The target is a polymerase sigma protein from unclassified Candidatus Dependentiae.

Target sequence: MHRNDIGDINPKYYILLLQIISKYIPEGKIILFGSRAKKTAHQGSDIDITIDCGQKITDGRIALLRLDIEEDLNIPIPVDLSDFYDLPKTFQDSIKQEGIIWRH

Starting nanobody, numbered sequentially along its chain: QVKLEESGGGSVQTGGSLRLTCAASGRTEDILSAGWFRQAPGKEREFVSGITLSRGRTGYADSVKGRFTISRDNAKNTVDLQMNSLKPEDTAIYYCAALTLYIEGGVVISEIYWGQGTQVTVSS

This is the structural model for those sequences.
């Protein structure tokens, strides 16, 4: 049995987030970053996720996706979802080095 | 195939109210969520408010919280935006959008549909 590194996250949340995100954004990279990817998180740390589709998504689907995630009763931790191309370059560089790709 | 038609735009004075309606037709059963976006001249289109069609969860941009209320009517396939305490900064073209999900030929397809937009103008 092989396990992929999904970061410092409850596998239930990993599965739920993949399912929800894939409904809105079926293709493109899903990348965990921040403290849960670096393994420095504490219990209340946010779940930091970014979407990299090769270019900025401009058709509004990110905003609608955030809505579906924000009050999911099964994920009691704040989820910060971003478009990779909206992030500052320093965050983009950090994600390239330390991010964990959940979906290629 | 979903078609969206906005109505209810117009001109009002600061402090006034307007109600926008987005009517959906076609394959409306495929809609996961819908919302309102706006675009002021020279600015990028921005999220205003949205609603999920599964659980009816609502969300708002910080700039409109407490002033705008989104609601839906599943029987009429409409999503309304009640806009109160309008400010000149709310002046924009308002667009309805709906995100759909369906499976065709074993492929998951997620598409977003837009209305043509309705002008809201708030004067001093």
């Amino acid at each position: 049995m092989h396990r992929n590194d999904i970061g410092d996250i409850n596998p239930k949340y990993y599965i739920l987030l993949l399912q929800i995100i894939s409904k809105y954004i079926p293709e493109g990279k899903i990348i965990l970053f921040g403290s849960r990817a670096k393994k420095t998180a504490h219990q209340g740390s946010d779940i930091d996720i970014t979407i990299d589709c090769g270019q900025k998504i401009t058709d509004g689907r990110i905003a609608l996706l955030r809505l579906d995630i924000e009050e999911d009763l099964n994920i009691p931790i704040p989820v910060d979802l971003s478009d990779f191309y909206d992030l500052p370059k320093t965050f983009q560089d950090s994600i390239k080095q330390e991010g964990i790709i959940w979906r290629h | 195939q979903v078609k969206l038609e906005e109505s209810g735009g117009g001109s009002v004075q600061t402090g006034g109210s307007l109600r926008l309606t987005c009517a959906a037709s076609g394959r409306t059963e495929d809609i996961l969520s819908a919302g309102w976006f706006r675009q002021a001249p020279g600015k990028e289109r921005e999220f205003v408010s949205g609603i999920t069609l599964s659980r009816g969860r609502t969300g708002y941009a910080d700039s409109v919280k407490g002033r705008f209320t989104i609601s839906r009517d599943n029987a009429k396939n409409t999503v309304d935006l009640q806009m109160n305490s309008l400010k000149p900064e709310d002046t924009a073209i308002y667009y309805c959008a709906a995100l759909t999900l369906y499976i065709e030929g074993g492929v998951v397809i997620s598409e977003i549909y837009w209305g043509q937009g309705t002008q809201v103008t708030v004067s001093s």

All structures, and all verdicts on whether binding improves, weakens or holds, are computed rather than measured.

## Design 1

Q: What does R57→P/L99→I do to the starting nanobody?

A: It is predicted to bind about as well, so the start remains the current lead. In CDR2, proline still touches target E71 but loses arginine's hydrogen bonds to the D68 and E71 backbone. In CDR3, I99 keeps target Y24 and R61 and adds L64, which binder F37 also reaches. Gains and losses may cancel.

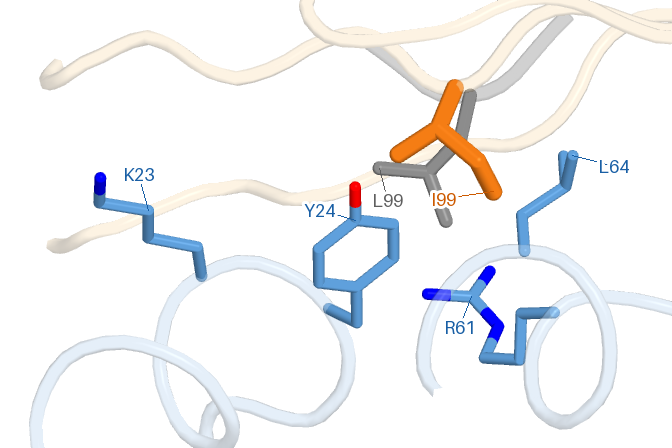
L99→I beside target K23, Y24, R61 and L64, with the old side chain gray, the new orange and the target blue. In every panel, a dashed line is a polar contact in that particular model; the discussion ignores those that don't recur across predictions.

## Design 2

Q: How does L99→T/S110→N fare in CDR3?

A: It is predicted to bind far worse, with no reliable pose. In the current lead, S110 hydrogen-bonds to target R61 and the K23 and Y24 backbone, while L99 rests against Y24 and R61. Asparagine may fit that network poorly, and threonine offers less nonpolar surface.

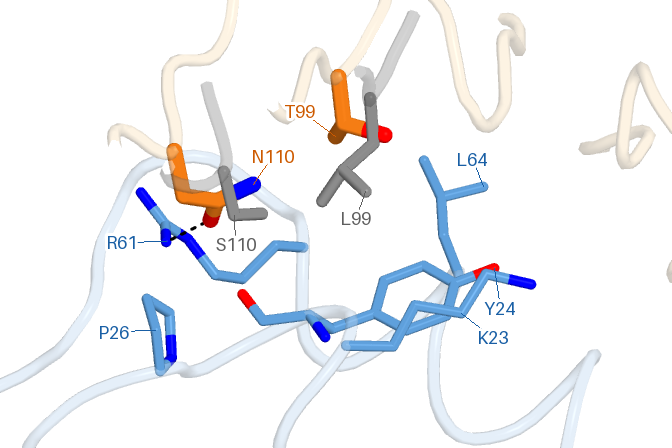
L99→T/S110→N near target K23, Y24, P26 and R61.

## Design 3

Q: What follows from S110→G/I112→L?

A: Binding is predicted to be worse. Lacking a hydroxyl, G110 retains only backbone hydrogen bonding to target K23. Nearby, L112 keeps target D59 and trades G60 for R61. Binder L32 loses target K23, and binder S33 its bond to Y24. New packing elsewhere, on target L64 and K23, apparently fails to compensate.

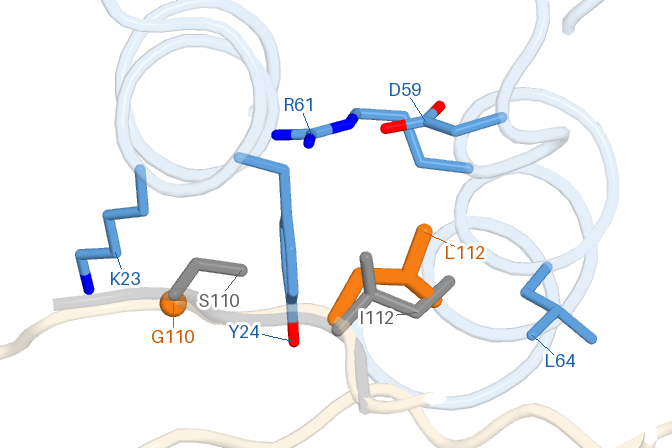
S110→G/I112→L near target K23, D59 and R61, with the old binder laid onto the new pose.

## Design 4

Q: What happens with L101→I/S110→R?

A: This design is predicted to bind far worse and cannot be placed confidently. Beforehand, CDR3's L101 lies against target K23, and S110 sits close to the target backbone, where arginine probably lacks room.

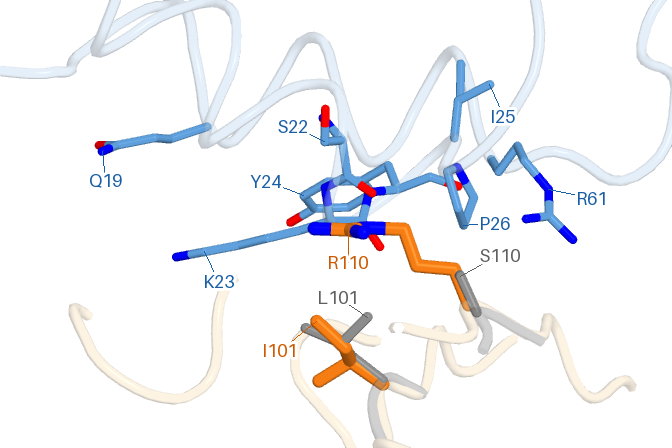
L101→I/S110→R laid onto the earlier pose, near target K23, Y24, P26 and R61.

## Design 5

Q: How does T58→L/S110→K compare with the current lead?

A: Far worse binding is predicted, without a dependable pose. T58 in CDR2 only grazes target L67, so suspicion falls on lysine, which would replace serine's hydroxyl with a long, positive side chain near target R61.

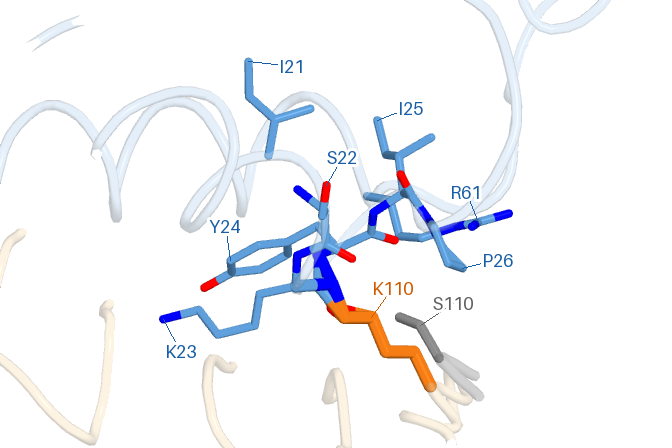
S110→K near target K23, Y24, P26 and R61.

## Design 6

Q: What does L32→M/G50→E do in CDR1 and CDR2?

A: The pair is predicted to bind far worse, and no clear pose emerges. L32 normally meets target K23 and Y24, while G50 skims L67. Glutamate could crowd that helix and repel target D68, though methionine may also contribute.

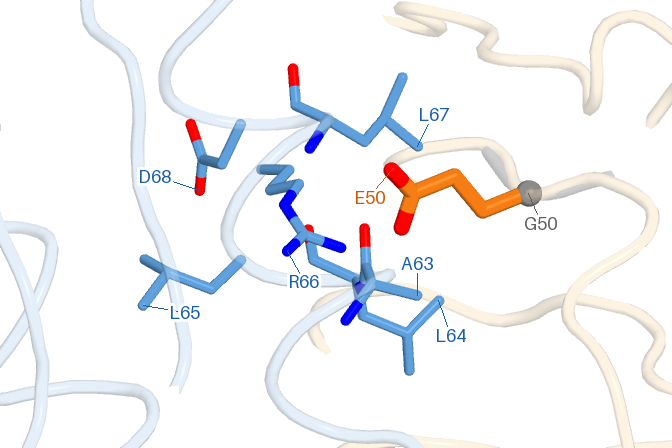
G50→E laid onto the earlier pose, near target L64, L67 and D68.

## Design 7

Q: What is the effect of L101→I/S110→T?

A: Predicted binding is far worse. I101 preserves the contact with target K23, but T110 bonds only to R61, losing the backbone bonds and P26. Binder S33 also loses target Y24, although I112 gains R61. Threonine's extra methyl may keep its hydroxyl from sitting where serine's does.

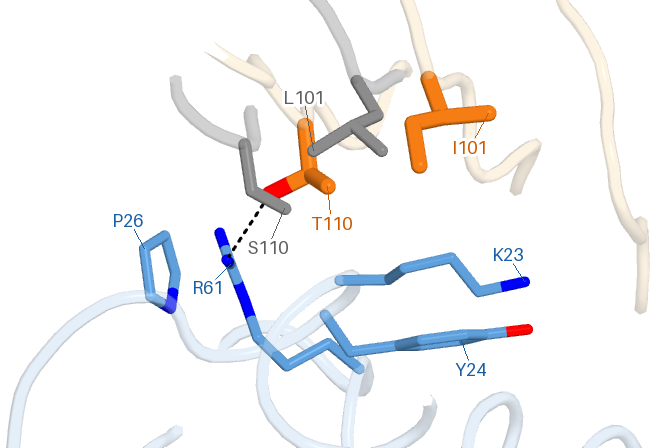
L101→I/S110→T beside target K23, Y24, P26 and R61.

## Design 8

Q: What comes of S54→Y/L101→Y?

A: It is predicted to bind better and becomes the current lead, carrying both tyrosines forward. CDR2 position 54 makes no lasting target contact before or after, and Y101 touches target K23 as leucine did. The ring may cover lysine's hydrocarbon stem better, but the contacts do not explain the gain.

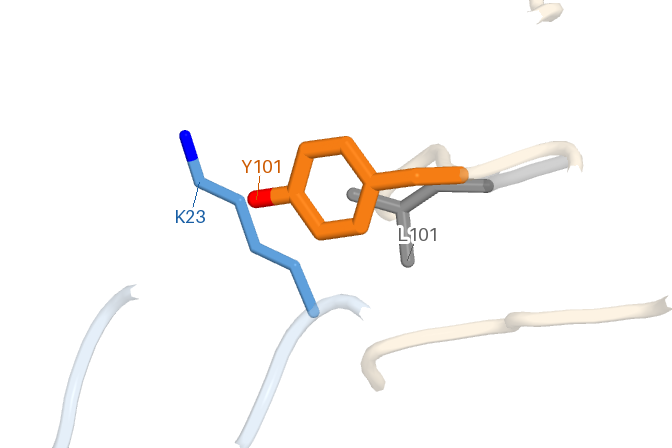
L101→Y beside target K23.

## Design 9

Q: How does the current lead respond to G50→Q/Y101→S?

A: The result is predicted to bind far worse, with its placement uncertain. Serine removes the ring that lies on target K23, while glutamine adds bulk near target L67. Since both glutamine and glutamate at 50 accompany large losses, size may matter more than charge.

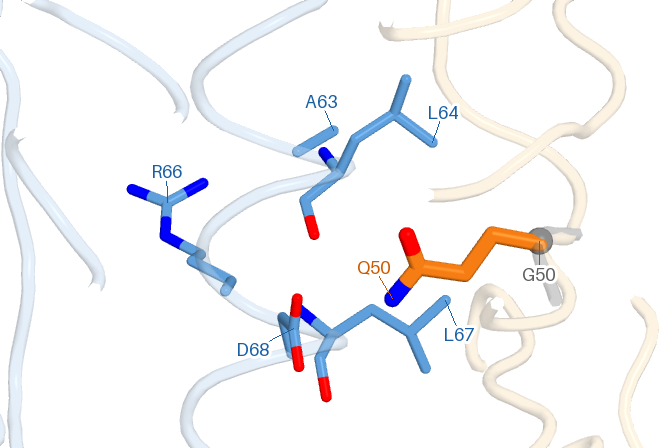
G50→Q laid onto the earlier pose, near target A63, L64 and L67.

## Design 10

Q: What about L32→V/S110→G?

A: It is predicted to bind far worse and has no trustworthy pose. Glycine removes the hydroxyl beside target K23, Y24 and R61, and valine shortens a side chain touching K23 and Y24. Both may loosen the same patch.

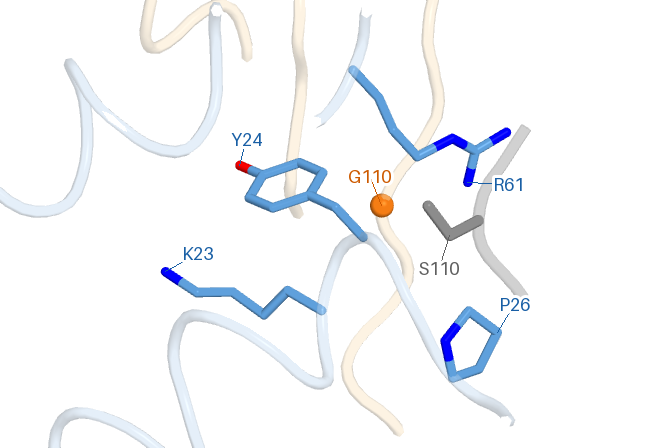
S110→G near target K23, Y24, P26 and R61.

## Design 11

Q: Where does Y101→L/I112→L leave binding?

A: Far worse, by prediction. L101 still reaches target K23, but L112 keeps D59 without G60, and binder V108 loses target P26. Leucine's branching may suit position 112 poorly, consistent with design 3, though removing the tyrosine could matter too.

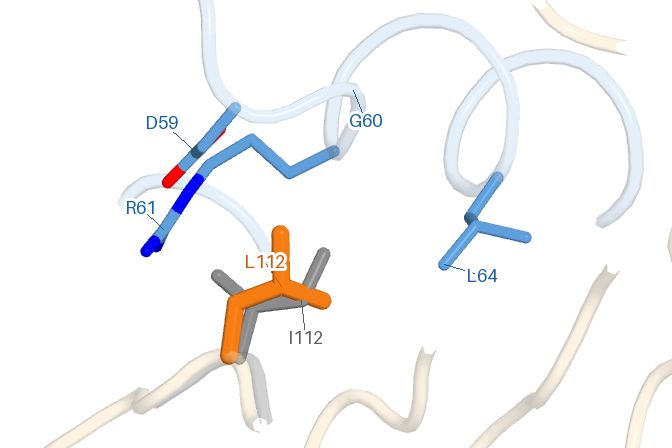
I112→L near target D59, G60, R61 and L64.

## Design 12

Q: How does T52→E/L99→F perform?

A: This pair is predicted to bind far worse. In CDR2, T52 touches target L67 and D68 and hydrogen-bonds to E71. Glutamate keeps only D68, setting like charges together. The larger F99 adds target K23, but binder S110 loses P26 and its Y24 backbone bond. Binder R55 loses target E71, while R57 gains its backbone and L73. Repulsion and crowding are both plausible causes.

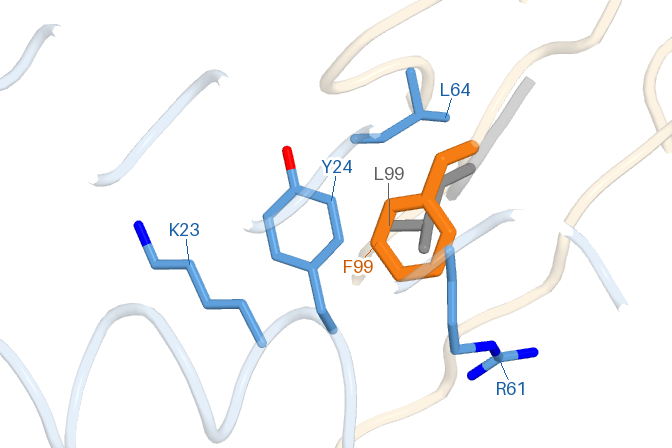
L99→F beside target K23, Y24, R61 and L64.

## Design 13

Q: What results from R55→K/S110→Y?

A: The prediction is far worse binding, with no settled pose. Lysine preserves the charge of CDR2's R55, which touches target E71. The likelier problem is fitting a tyrosine ring into serine's place against the target K23 and Y24 backbone.

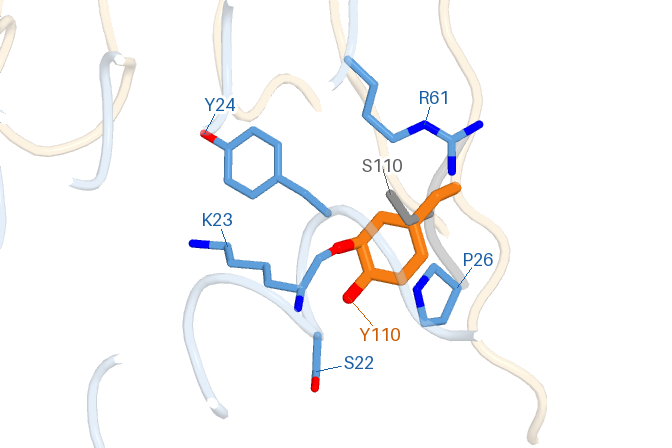
S110→Y near target K23, Y24, P26 and R61.

## Design 14

Q: Does G35→R/G59→N change binding?

A: Yes, it is predicted to bind far worse, and its pose is unresolved. Binder G35 in CDR1 and G59 in CDR2 only brush target L64 and L67, respectively. Added side chains may obstruct that helix's approach.

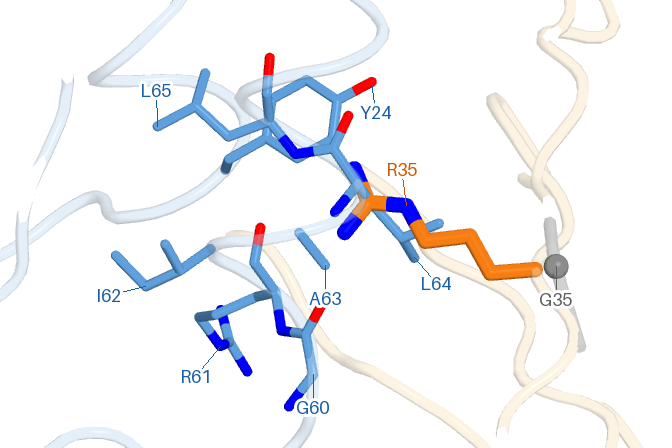
G35→R laid onto the earlier pose, near target G60, R61 and L64.

## Design 15

Q: What does L99→D/V108→G do in CDR3?

A: It is predicted to bind far worse, yielding no convincing complex. Aspartate might pair with target R61, but it would put charge where leucine covers Y24 and R61, probably at a cost in lost hydration. Glycine also removes the side chain touching target P26.

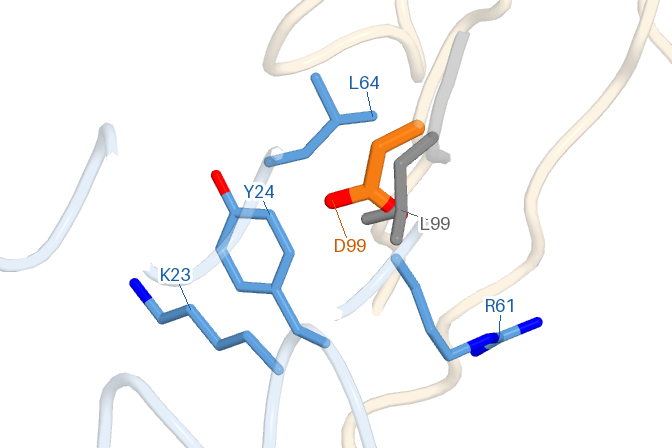
L99→D laid onto the earlier pose, near target Y24, R61 and L64.

## Design 16

Q: How does V108→P/I112→M fare?

A: It is predicted to bind better and becomes the current lead. M112 keeps target D59 and G60 and extends to R61 and L64. P108 only grazes target P26, binder E44 loses its salt bridge to target K56, and binder R55 leaves E71. Methionine's flexible reach may outweigh these losses, or proline may steady CDR3, but neither is tested alone.

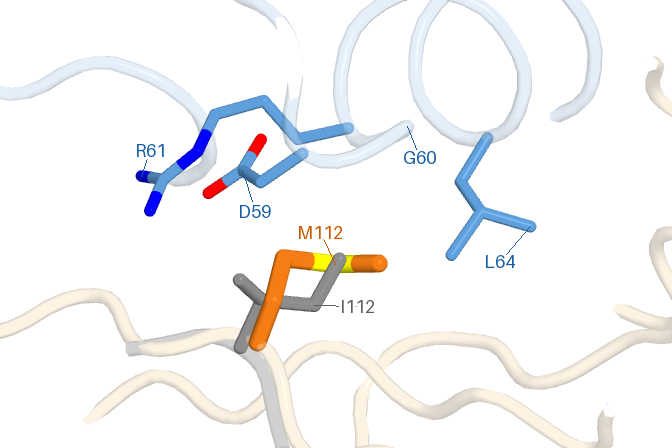
I112→M beside target D59, G60, R61 and L64.

## What the predictions favor

The best design is design 16, carrying S54→Y/L101→Y/V108→P/I112→M. It is predicted to bind far better than the start, with a confidently modelled interface.

Final sequence: QVKLEESGGGSVQTGGSLRLTCAASGRTEDILSAGWFRQAPGKEREFVSGITLYRGRTGYADSVKGRFTISRDNAKNTVDLQMNSLKPEDTAIYYCAALTYYIEGGVPISEMYWGQGTQVTVSS

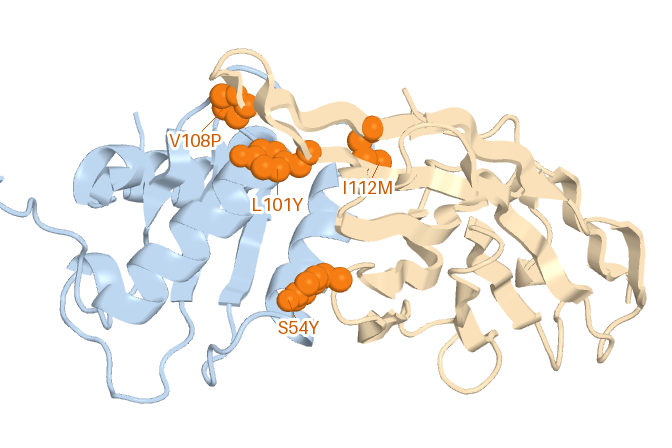
The final complex, with the target pale blue, the binder pale orange and the side chains that differ from the start as orange spheres.

Around target K23, Y24 and R61, the predictions favor a small hydrogen-bonding serine at binder position 110. Every replacement fares worse, although each comes with another substitution. Binder L32, an aliphatic residue at 99 and Y101 supply the surrounding packing, and S33 bonds to target Y24.

Along target D59 to L64, the favored binder offers a long, flexible M112 alongside the framework aromatics F37, F47 and W114. Against acidic target D68, E71 and D72, it presents positive R55 and R57 and neutral T52, which now hydrogen-bonds to D72. Y54 and P108 accompany gains but make little direct contact.

The predictions argue against bulk at binder glycines 35, 50 and 59, negative charge at 52, polar residues at 99, leucine at 112 and, most consistently, replacing S110.